The target, a DUF2019 domain-containing protein from Rhodopseudomonas: MSGTSNSTMTAGELLDRYIELSIQQGTAIDLSDGSQINRLGSKIFRINDELKSRSGDQRRILFGLLSHQNPYVRYNAATSLIRIFPVEARNVLQTIADSKWYPLAGHAGMYLHMLDTRIVNWPKPGSAD

The starting binder, a 124-residue nanobody numbered sequentially rather than by an antibody scheme: QVQLVESGGGLVQTGDSLRLSCAASGRTSSIGAMGWFRQAPGKERELVAAISTENGRAYYADFAKGRFTISRDNAKNMLYLRMSSLKPEDTAVYYCAAMLRTSDGELLGSLMYWGQGTQVTVSS

Co-folded model of the target and the binder:
């Protein structure tokens, strides 16, 4: 799959790569390797954007990742799904923030604060996408 | 991409003030939030403060409230952390971070970009 464009990958292939990259990013976060964190984040963004652009917003396939054993996978999936499954995604983020498992708990706390202050687009009650 | 470069760290005494700076460059129009984290020796990296680039609302960790002020200069793409009444327990590497938003305004955690850090050492 090296060098393969995201646009040519199946949803299942994108899901597997999303998991793989999230786990690698978690290792980089634990090692405080900022350049790897940033590089991996850009790759995960492009998968998110590809899934979002597909008919019906295929980010929905990430839903099962909200219960993944790896907390970095859960964190990334929650941020990808916050507008689609806001209750479920927020519960995951809140659990991580309350866990005191730093640095990820700090990331989740910052993210939730930004949502609560309306810094990000939060789905309106009853709005249709 | 976004690049973040911190500066302003150094050795200071208990009770001193210090201002950290973070210069953002690259696709800075995509930045939706910025913040400061710190990591003391043998400890996990922790959130210090964060600020929205849209409305300027700020968040502070409990240990920072009343002593630290986060601010941003939108025209210069600069993030600041003014630290006052510094204590030895504030000794840490301080990291600038930015959360990017997608073109339709979503803030994604996987889009958190980091600088290389600046050392702050507070002596007795």
């Amino acid at each position: 799959m090296s060098g393969t464009s995201n646009s040519t990958m199946t949803a299942g292939e994108l899901l597997d790569r999303y998991i793989e990259l999230s786990i690698q990013q978690g290792t980089a976060i634990d090692l405080s390797d900022g350049s790897q964190i940033n590089r991996l984040g850009s790759k995960i963004f492009r998968i998110n954007d590809e899934l979002k652009s597909r008919s019906g917003d295929q980010r929905r396939i990430l839903f099962g990742l909200l219960s993944h054993q790896n907390p970095y996978v859960r964190y990334n999936a929650a941020t990808s799904l916050i507008r689609i499954f806001p209750v479920e995604a927020r519960n995951v983020l809140q659990t991580i923030a309350d866990s005191k498992w730093y640095p990820l708990a700090g990331h989740a706390g910052m993210y939730l604060h930004m949502l609560d202050t309306r810094i990000v687009n939060w789905p309106k009650p009853g709005s249709a996408d | 991409q976004v690049q973040l470069v911190e500066s302003g760290g150094g050795l200071v005494q208990t009770g001193d003030s210090l201002r950290l700076s973070c210069a953002a460059s690259g696709r800075t129009s995509s930045i939706g939030a910025m913040g400061w984290f710190r990591q003391a020796p043998g400890k996990e990296r922790e959130l210090v403060a964060a600020i929205s680039t849209e409305n300027g609302r700020a968040y502070y960790a409990d240990f920072a409230k009343g002593r630290f002020t986060i601010s941003r200069d939108n025209a210069k793409n600069m993030l600041y952390l003014r630290m006052s009444s510094l204590k030895p327990e504030d000794t840490a590497v301080y990291y600038c971070a930015a959360m990017l938003r997608t073109s339709d305004g979503e803030l994604l955690g996987s889009l958190m970009y980091w600088g290389q850090g600046t050392q702050v050492t507070v002596s007795s």

The site was mostly helical, with the target's Phe45, Met110, Tyr111 and Met114 offering hydrophobic surface and its Lys52 and Arg83 positive charge. The nanobody met it with framework residues and its binding loops, chiefly CDR3. All structures and binding effects here were computed, not measured in a laboratory.

Each candidate was built on the baseline, the best design up to that point. Edited residues are always the binder's, and their contact partners the target's.

## Candidate 1: positions 55 and 113

Leucine went in place of Asn55, which hydrogen-bonded to the target's Thr117 backbone, and phenylalanine in place of Tyr113, which lay against Asn38 and bonded to Ser42. The variant was expected to bind about as well as the baseline, which stayed. Phe113 still met Asn38, but both hydrogen bonds vanished, suggesting neither was essential.

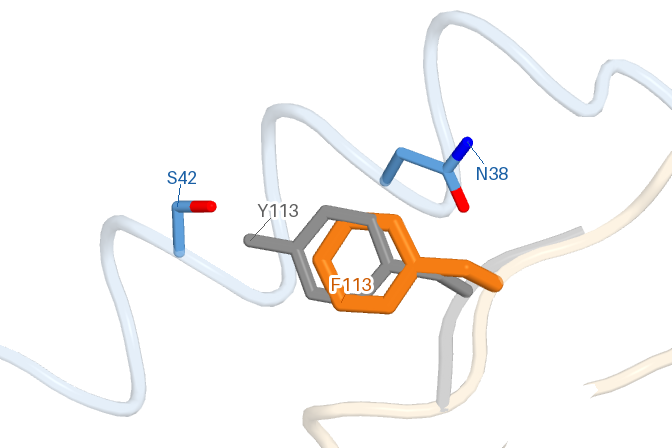
Phenylalanine (orange) in place of Tyr113 (gray), with the target's Asn38 and Ser42 (blue). Here and below, any dashes link polar atoms that lie close in one sampled model; the text follows the consensus of the predictions, so the two can differ.

## Candidate 2: positions 105 and 107

Threonine went in place of both Gly105, which grazed the target's Val120 and Asn121, and Leu107, which nestled against Tyr111, Met114 and Val120, its backbone bonding to Tyr111. With these edits, predicted association deteriorated. Thr107 left that hydrophobic patch, probably too small and polar for it.

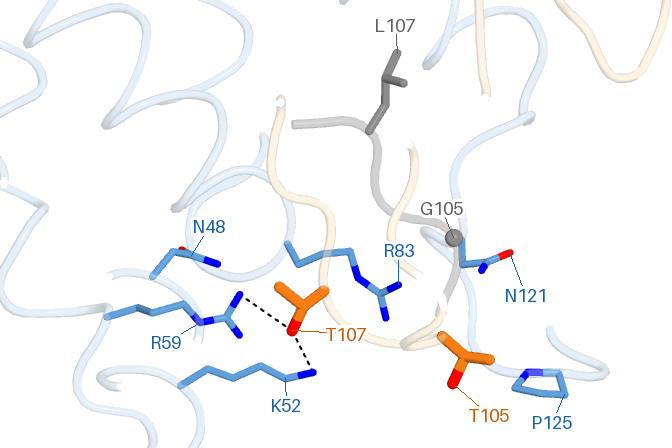
Thr105 and Thr107 near the target's Lys52, Arg83 and Asn121, with the old binder overlaid.

## Candidate 3: positions 57 and 111

Tyrosine went in place of Arg57, which touched the target's Thr117 and bonded to its backbone, and lysine in place of Leu111, which rested on Phe45. Relative to the baseline, predicted binding fell. No reliable complex emerged, leaving the cause unclear.

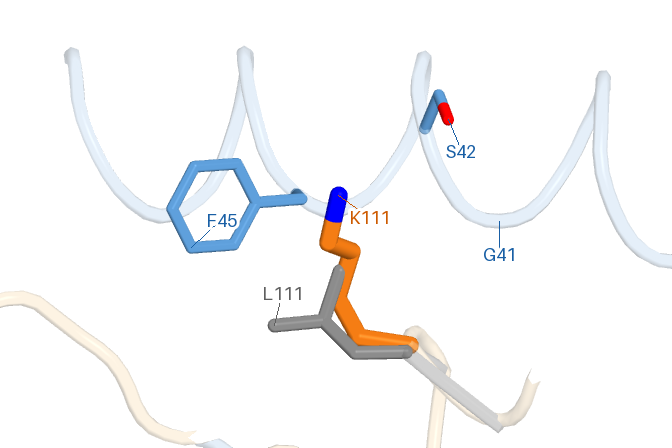
Lysine in place of Leu111, with the target's Gly41, Ser42 and Phe45.

## Candidate 4: positions 105, 107 and 109

Aspartate went in place of peripheral Gly105 and of Leu107 on the hydrophobic patch, and asparagine in place of Gly109, whose backbone bonded to the target's Thr79. The variant was expected to bind less tightly than the baseline. Its placement was uncertain, though a charge on hydrophobic surface could be costly.

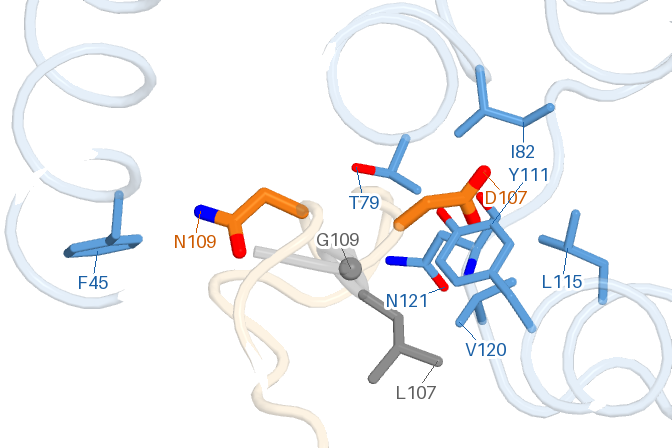
Asp107 and Asn109 overlaid on the baseline pose, near the target's Thr79, Tyr111 and Val120.

## Candidate 5: positions 57, 102 and 109

Proline went in place of Arg57, serine in place of Thr102 and arginine in place of Gly109, residues that met the target's Thr117, Phe45 and Thr79 respectively. With these edits, modelled association seemed to weaken. No dependable pose was found; arginine may not have fitted glycine's space.

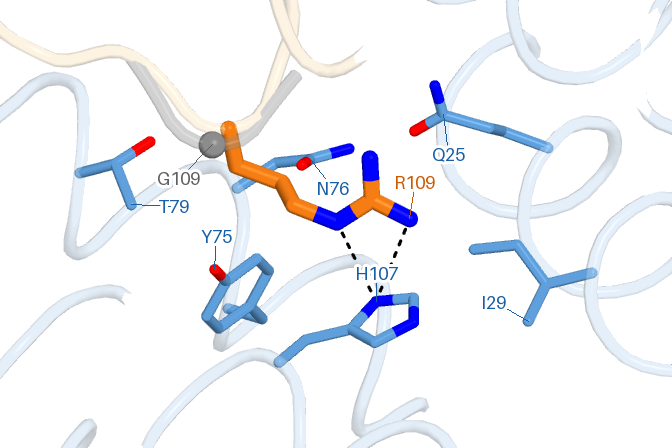
Arginine in place of Gly109, with the target's Tyr75, Asn76 and Thr79.

## Candidate 6: positions 50, 106 and 109

Asparagine went in place of Ala50, which touched the target's Met110; methionine in place of Glu106, salt-bridged to Lys52, Arg59 and Arg83; and isoleucine in place of Gly109, beside Thr79. Against the baseline, predicted binding deteriorated. The pose was doubtful, and lost charge pairing or crowding could each have contributed.

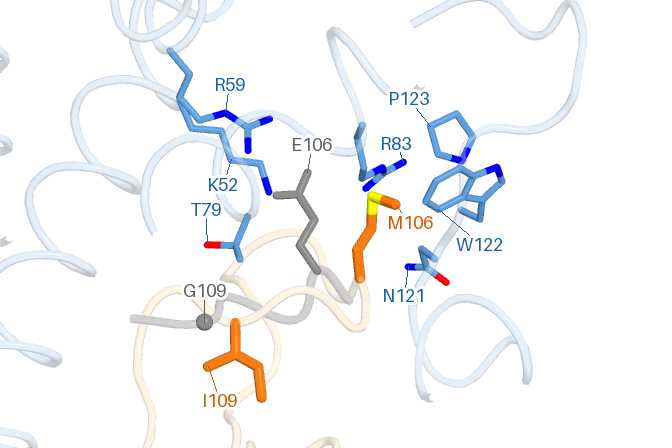
Met106 and Ile109 overlaid on the baseline pose, near the target's Lys52, Arg59, Thr79 and Arg83.

## Candidate 7: positions 107 and 111

Lysine went in place of Leu107, on the hydrophobic patch, and valine in place of Leu111, on the target's Phe45. The variant was expected to bind more weakly than the baseline. The binder shifted, bringing Lys107 to Arg83 and Val111 to Gly41. Giving up hydrophobic contacts and bringing like charges together probably both hurt.

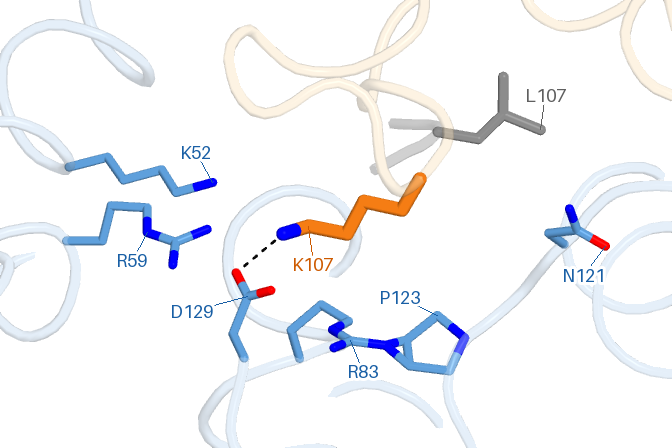
Lys107 near the target's Lys52, Arg59 and Arg83, with the old binder overlaid.

## Candidate 8: positions 105 and 107

Valine went in place of both Gly105, at the interface's edge, and Leu107, on the hydrophobic patch. With these edits, predicted association declined. Val107 kept the backbone bond and the target's Val120, but no longer packed against Tyr111 or Met114. Greasiness without leucine's reach was apparently insufficient.

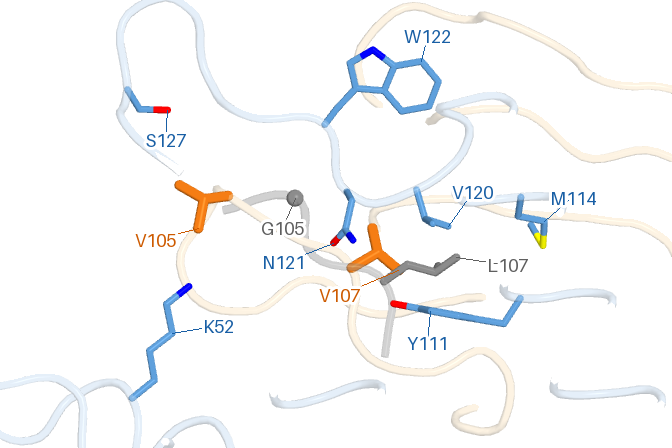
Val105 and Val107, with the target's Tyr111, Met114, Val120 and Asn121.

## Candidate 9: positions 57 and 105

Proline went in place of Arg57, the partner of the target's Thr117, and glutamine in place of Gly105, which brushed Asn121. Predicted binding persisted about unchanged, and the baseline stayed. Pro57 still touched Thr117, while new backbone bonds linked it to His113 and Gln105 to Asn121. Proline was therefore an unlikely sole culprit in candidate 5.

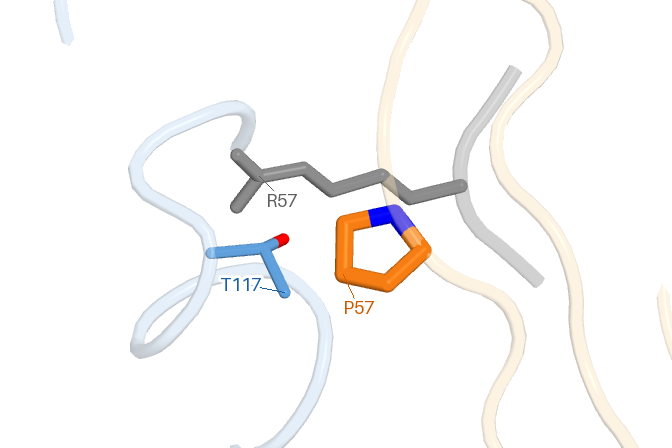
Proline in place of Arg57, with the target's Thr117.

## Candidate 10: positions 52, 108 and 113

Phenylalanine went in place of Ser52, which touched the target's Ile119; threonine in place of Leu108, against Phe45 and Asn48; and leucine in place of Tyr113, by Asn38 and Ser42. The variant was expected to bind less tightly than the baseline. It could not be placed reliably, so the cause remained open.

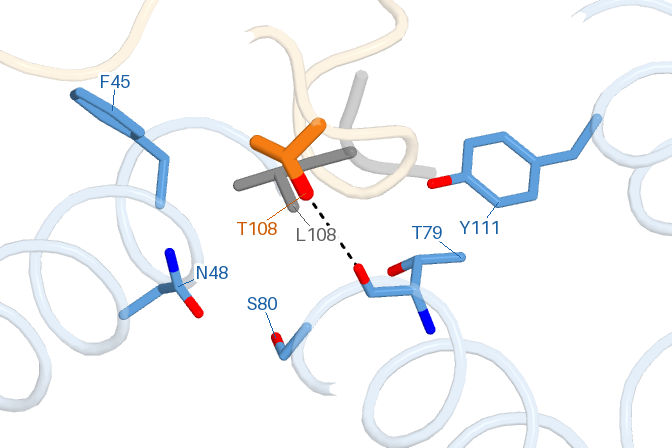
Threonine in place of Leu108, with the target's Phe45 and Asn48.

## Candidate 11: positions 57 and 110

Serine went in place of Arg57, beside the target's Thr117, and glutamine in place of Ser110, which touched Ile44. With these edits, predicted association improved, and this became the baseline. Ser57 hydrogen-bonded to His113, while Gln110 bonded to Gln25, Asn76, Thr79 and Ser80. Its longer amide side chain plausibly reached polar partners that serine could not, though either edit may have helped.

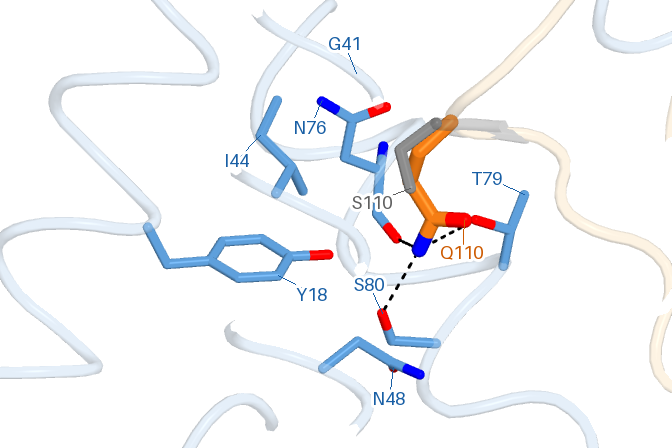
Glutamine in place of Ser110, with the target's Ile44, Asn76, Thr79 and Ser80.

## Candidate 12: positions 54 and 107

Leucine went in place of Glu54, which touched the target's Ile119, and tyrosine in place of Leu107, on the hydrophobic patch. Relative to the new baseline, predicted binding fell. Leu54 merely skimmed Arg118, and Tyr107 kept Tyr111 and Met114 but lost Val120, perhaps because a flat ring fitted less well.

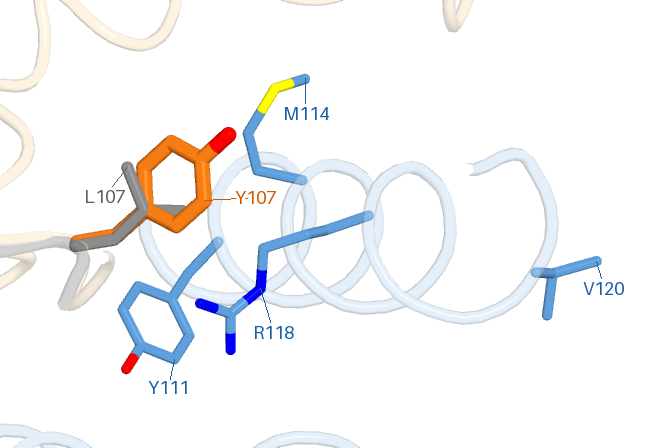
Tyrosine in place of Leu107, with the target's Tyr111, Met114 and Val120.

## Candidate 13: positions 107 and 109

Isoleucine went in place of Leu107, on the same patch, and leucine in place of Gly109, whose backbone now bonded to the target's Tyr75. The variant was expected to bind far less tightly than the baseline. The binder moved: Leu109 settled against Tyr111, Leu115 and Val120, while Ile107 kept only Val120. The added bulk may have forced the loop out of position.

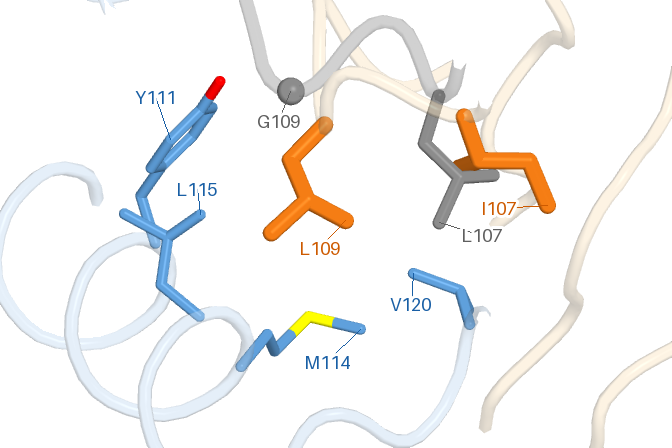
Ile107 and Leu109 near the target's Tyr111, Leu115 and Val120, with the old binder overlaid.

## Candidate 14: positions 101 and 106

Leucine went in place of Arg101, which had no lasting contact, and aspartate in place of Glu106, salt-bridged to the target's Lys52, Arg59 and Arg83. With these edits, modelled association improved greatly, giving the next baseline. Leu101 grazed Arg118, and Asp106 paired only with Arg83. The contacts did not readily explain the gain, though shedding a positive charge near the target's arginines may have helped.

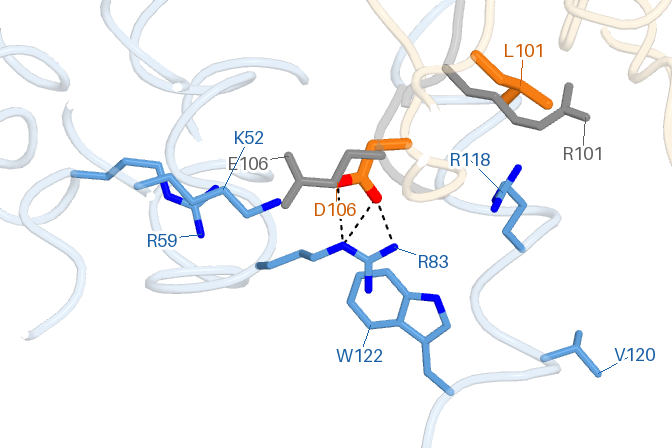
Leu101 and Asp106, with the target's Lys52, Arg59, Arg83 and Arg118.

## Candidate 15: positions 33 and 102

Valine went in place of Ala33, which touched the target's Met114, and aspartate in place of Thr102, against Phe45. Compared with the baseline, predicted binding dropped sharply. Both contacts survived and Asp102 gained a salt bridge to Lys52, leaving no obvious explanation. Crowding at Met114 or a charge beside Phe45 were possibilities.

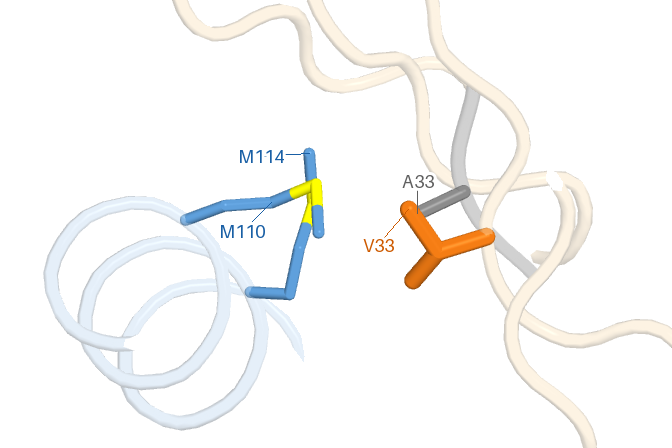
Valine in place of Ala33, with the target's Met110 and Met114.

## Candidate 16: positions 52, 53 and 111

Asparagine went in place of Ser52, now brushing the target's Met114 and Thr117; tryptophan in place of Thr53, which had no stable partner; and lysine in place of Leu111, now against Asn38 and Gly41. The variant was expected to bind more tightly and became the baseline. Asn52 touched Met114 and hydrogen-bonded to Thr117, Lys111 bonded to Ser42, and Trp53 found no partner. Polar side chains plausibly suited these hydroxyl groups. Lys111 had also appeared in candidate 3, so its effect may have depended on the surrounding edits.

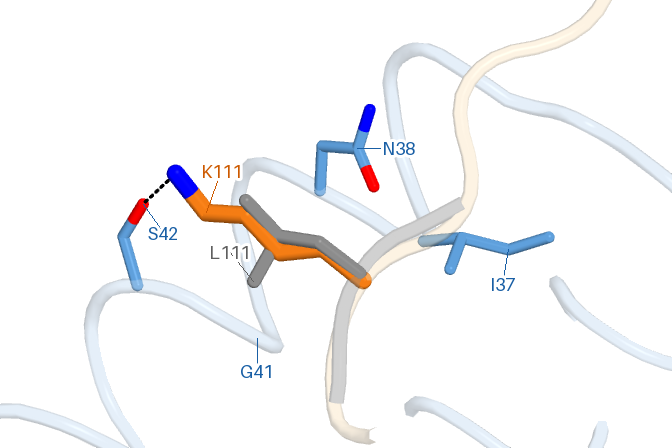
Lysine in place of Leu111, with the target's Asn38, Gly41 and Ser42.

## Candidate 17: positions 52 and 104

Valine went in place of Asn52, by the target's Met114 and Thr117, and glutamate in place of Asp104, salt-bridged to Lys52. With these edits, predicted association seemed to hold, and the baseline stayed. Val52 touched both residues without the hydrogen bond, and Glu104 kept the bridge, suggesting packing and charge mattered more than exact identity.

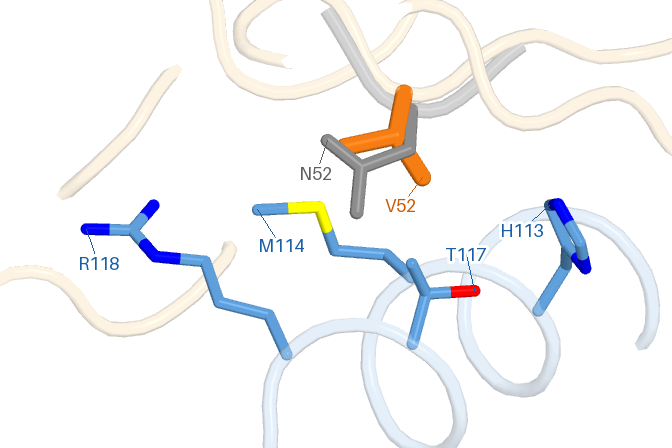
Valine in place of Asn52, with the target's Met114 and Thr117.

## What the predictions favor

The best design was candidate 16, confidently modelled and predicted to bind far better than the start: QVQLVESGGGLVQTGDSLRLSCAASGRTSSIGAMGWFRQAPGKERELVAAINWENGSAYYADFAKGRFTISRDNAKNMLYLRMSSLKPEDTAVYYCAAMLLTSDGDLLGQKMYWGQGTQVTVSS

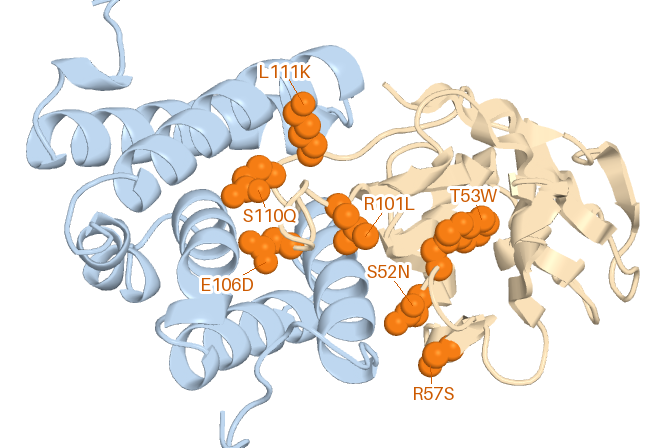
The final complex, target pale blue and binder pale orange, with changed side chains as orange spheres.

This design carried Asn52, Trp53, Ser57, Leu101, Asp106, Gln110 and Lys111, all introduced in groups, so none earned individual credit.

The predictions favored a hydrophobic center, with the binder's Phe37, Leu47, Met99 and Met112 around the target's Met110, Leu107 against Tyr111 and Met114, and Leu108 on Phe45. They also favored acids at binder positions 104 and 106, facing the target's Lys52 and Arg83, and hydrogen-bonding side chains at 110 and 111, reaching Thr79 and Ser42. Compact residues suited positions 52 and 57, near the target's Thr117.

Above all, the predictions argued against replacing the binder's Leu107 or enlarging Gly109. Every candidate that did either fared worse, although always alongside other edits. Pairing valine at 33 with aspartate at 102 was also disfavored, despite the added salt bridge.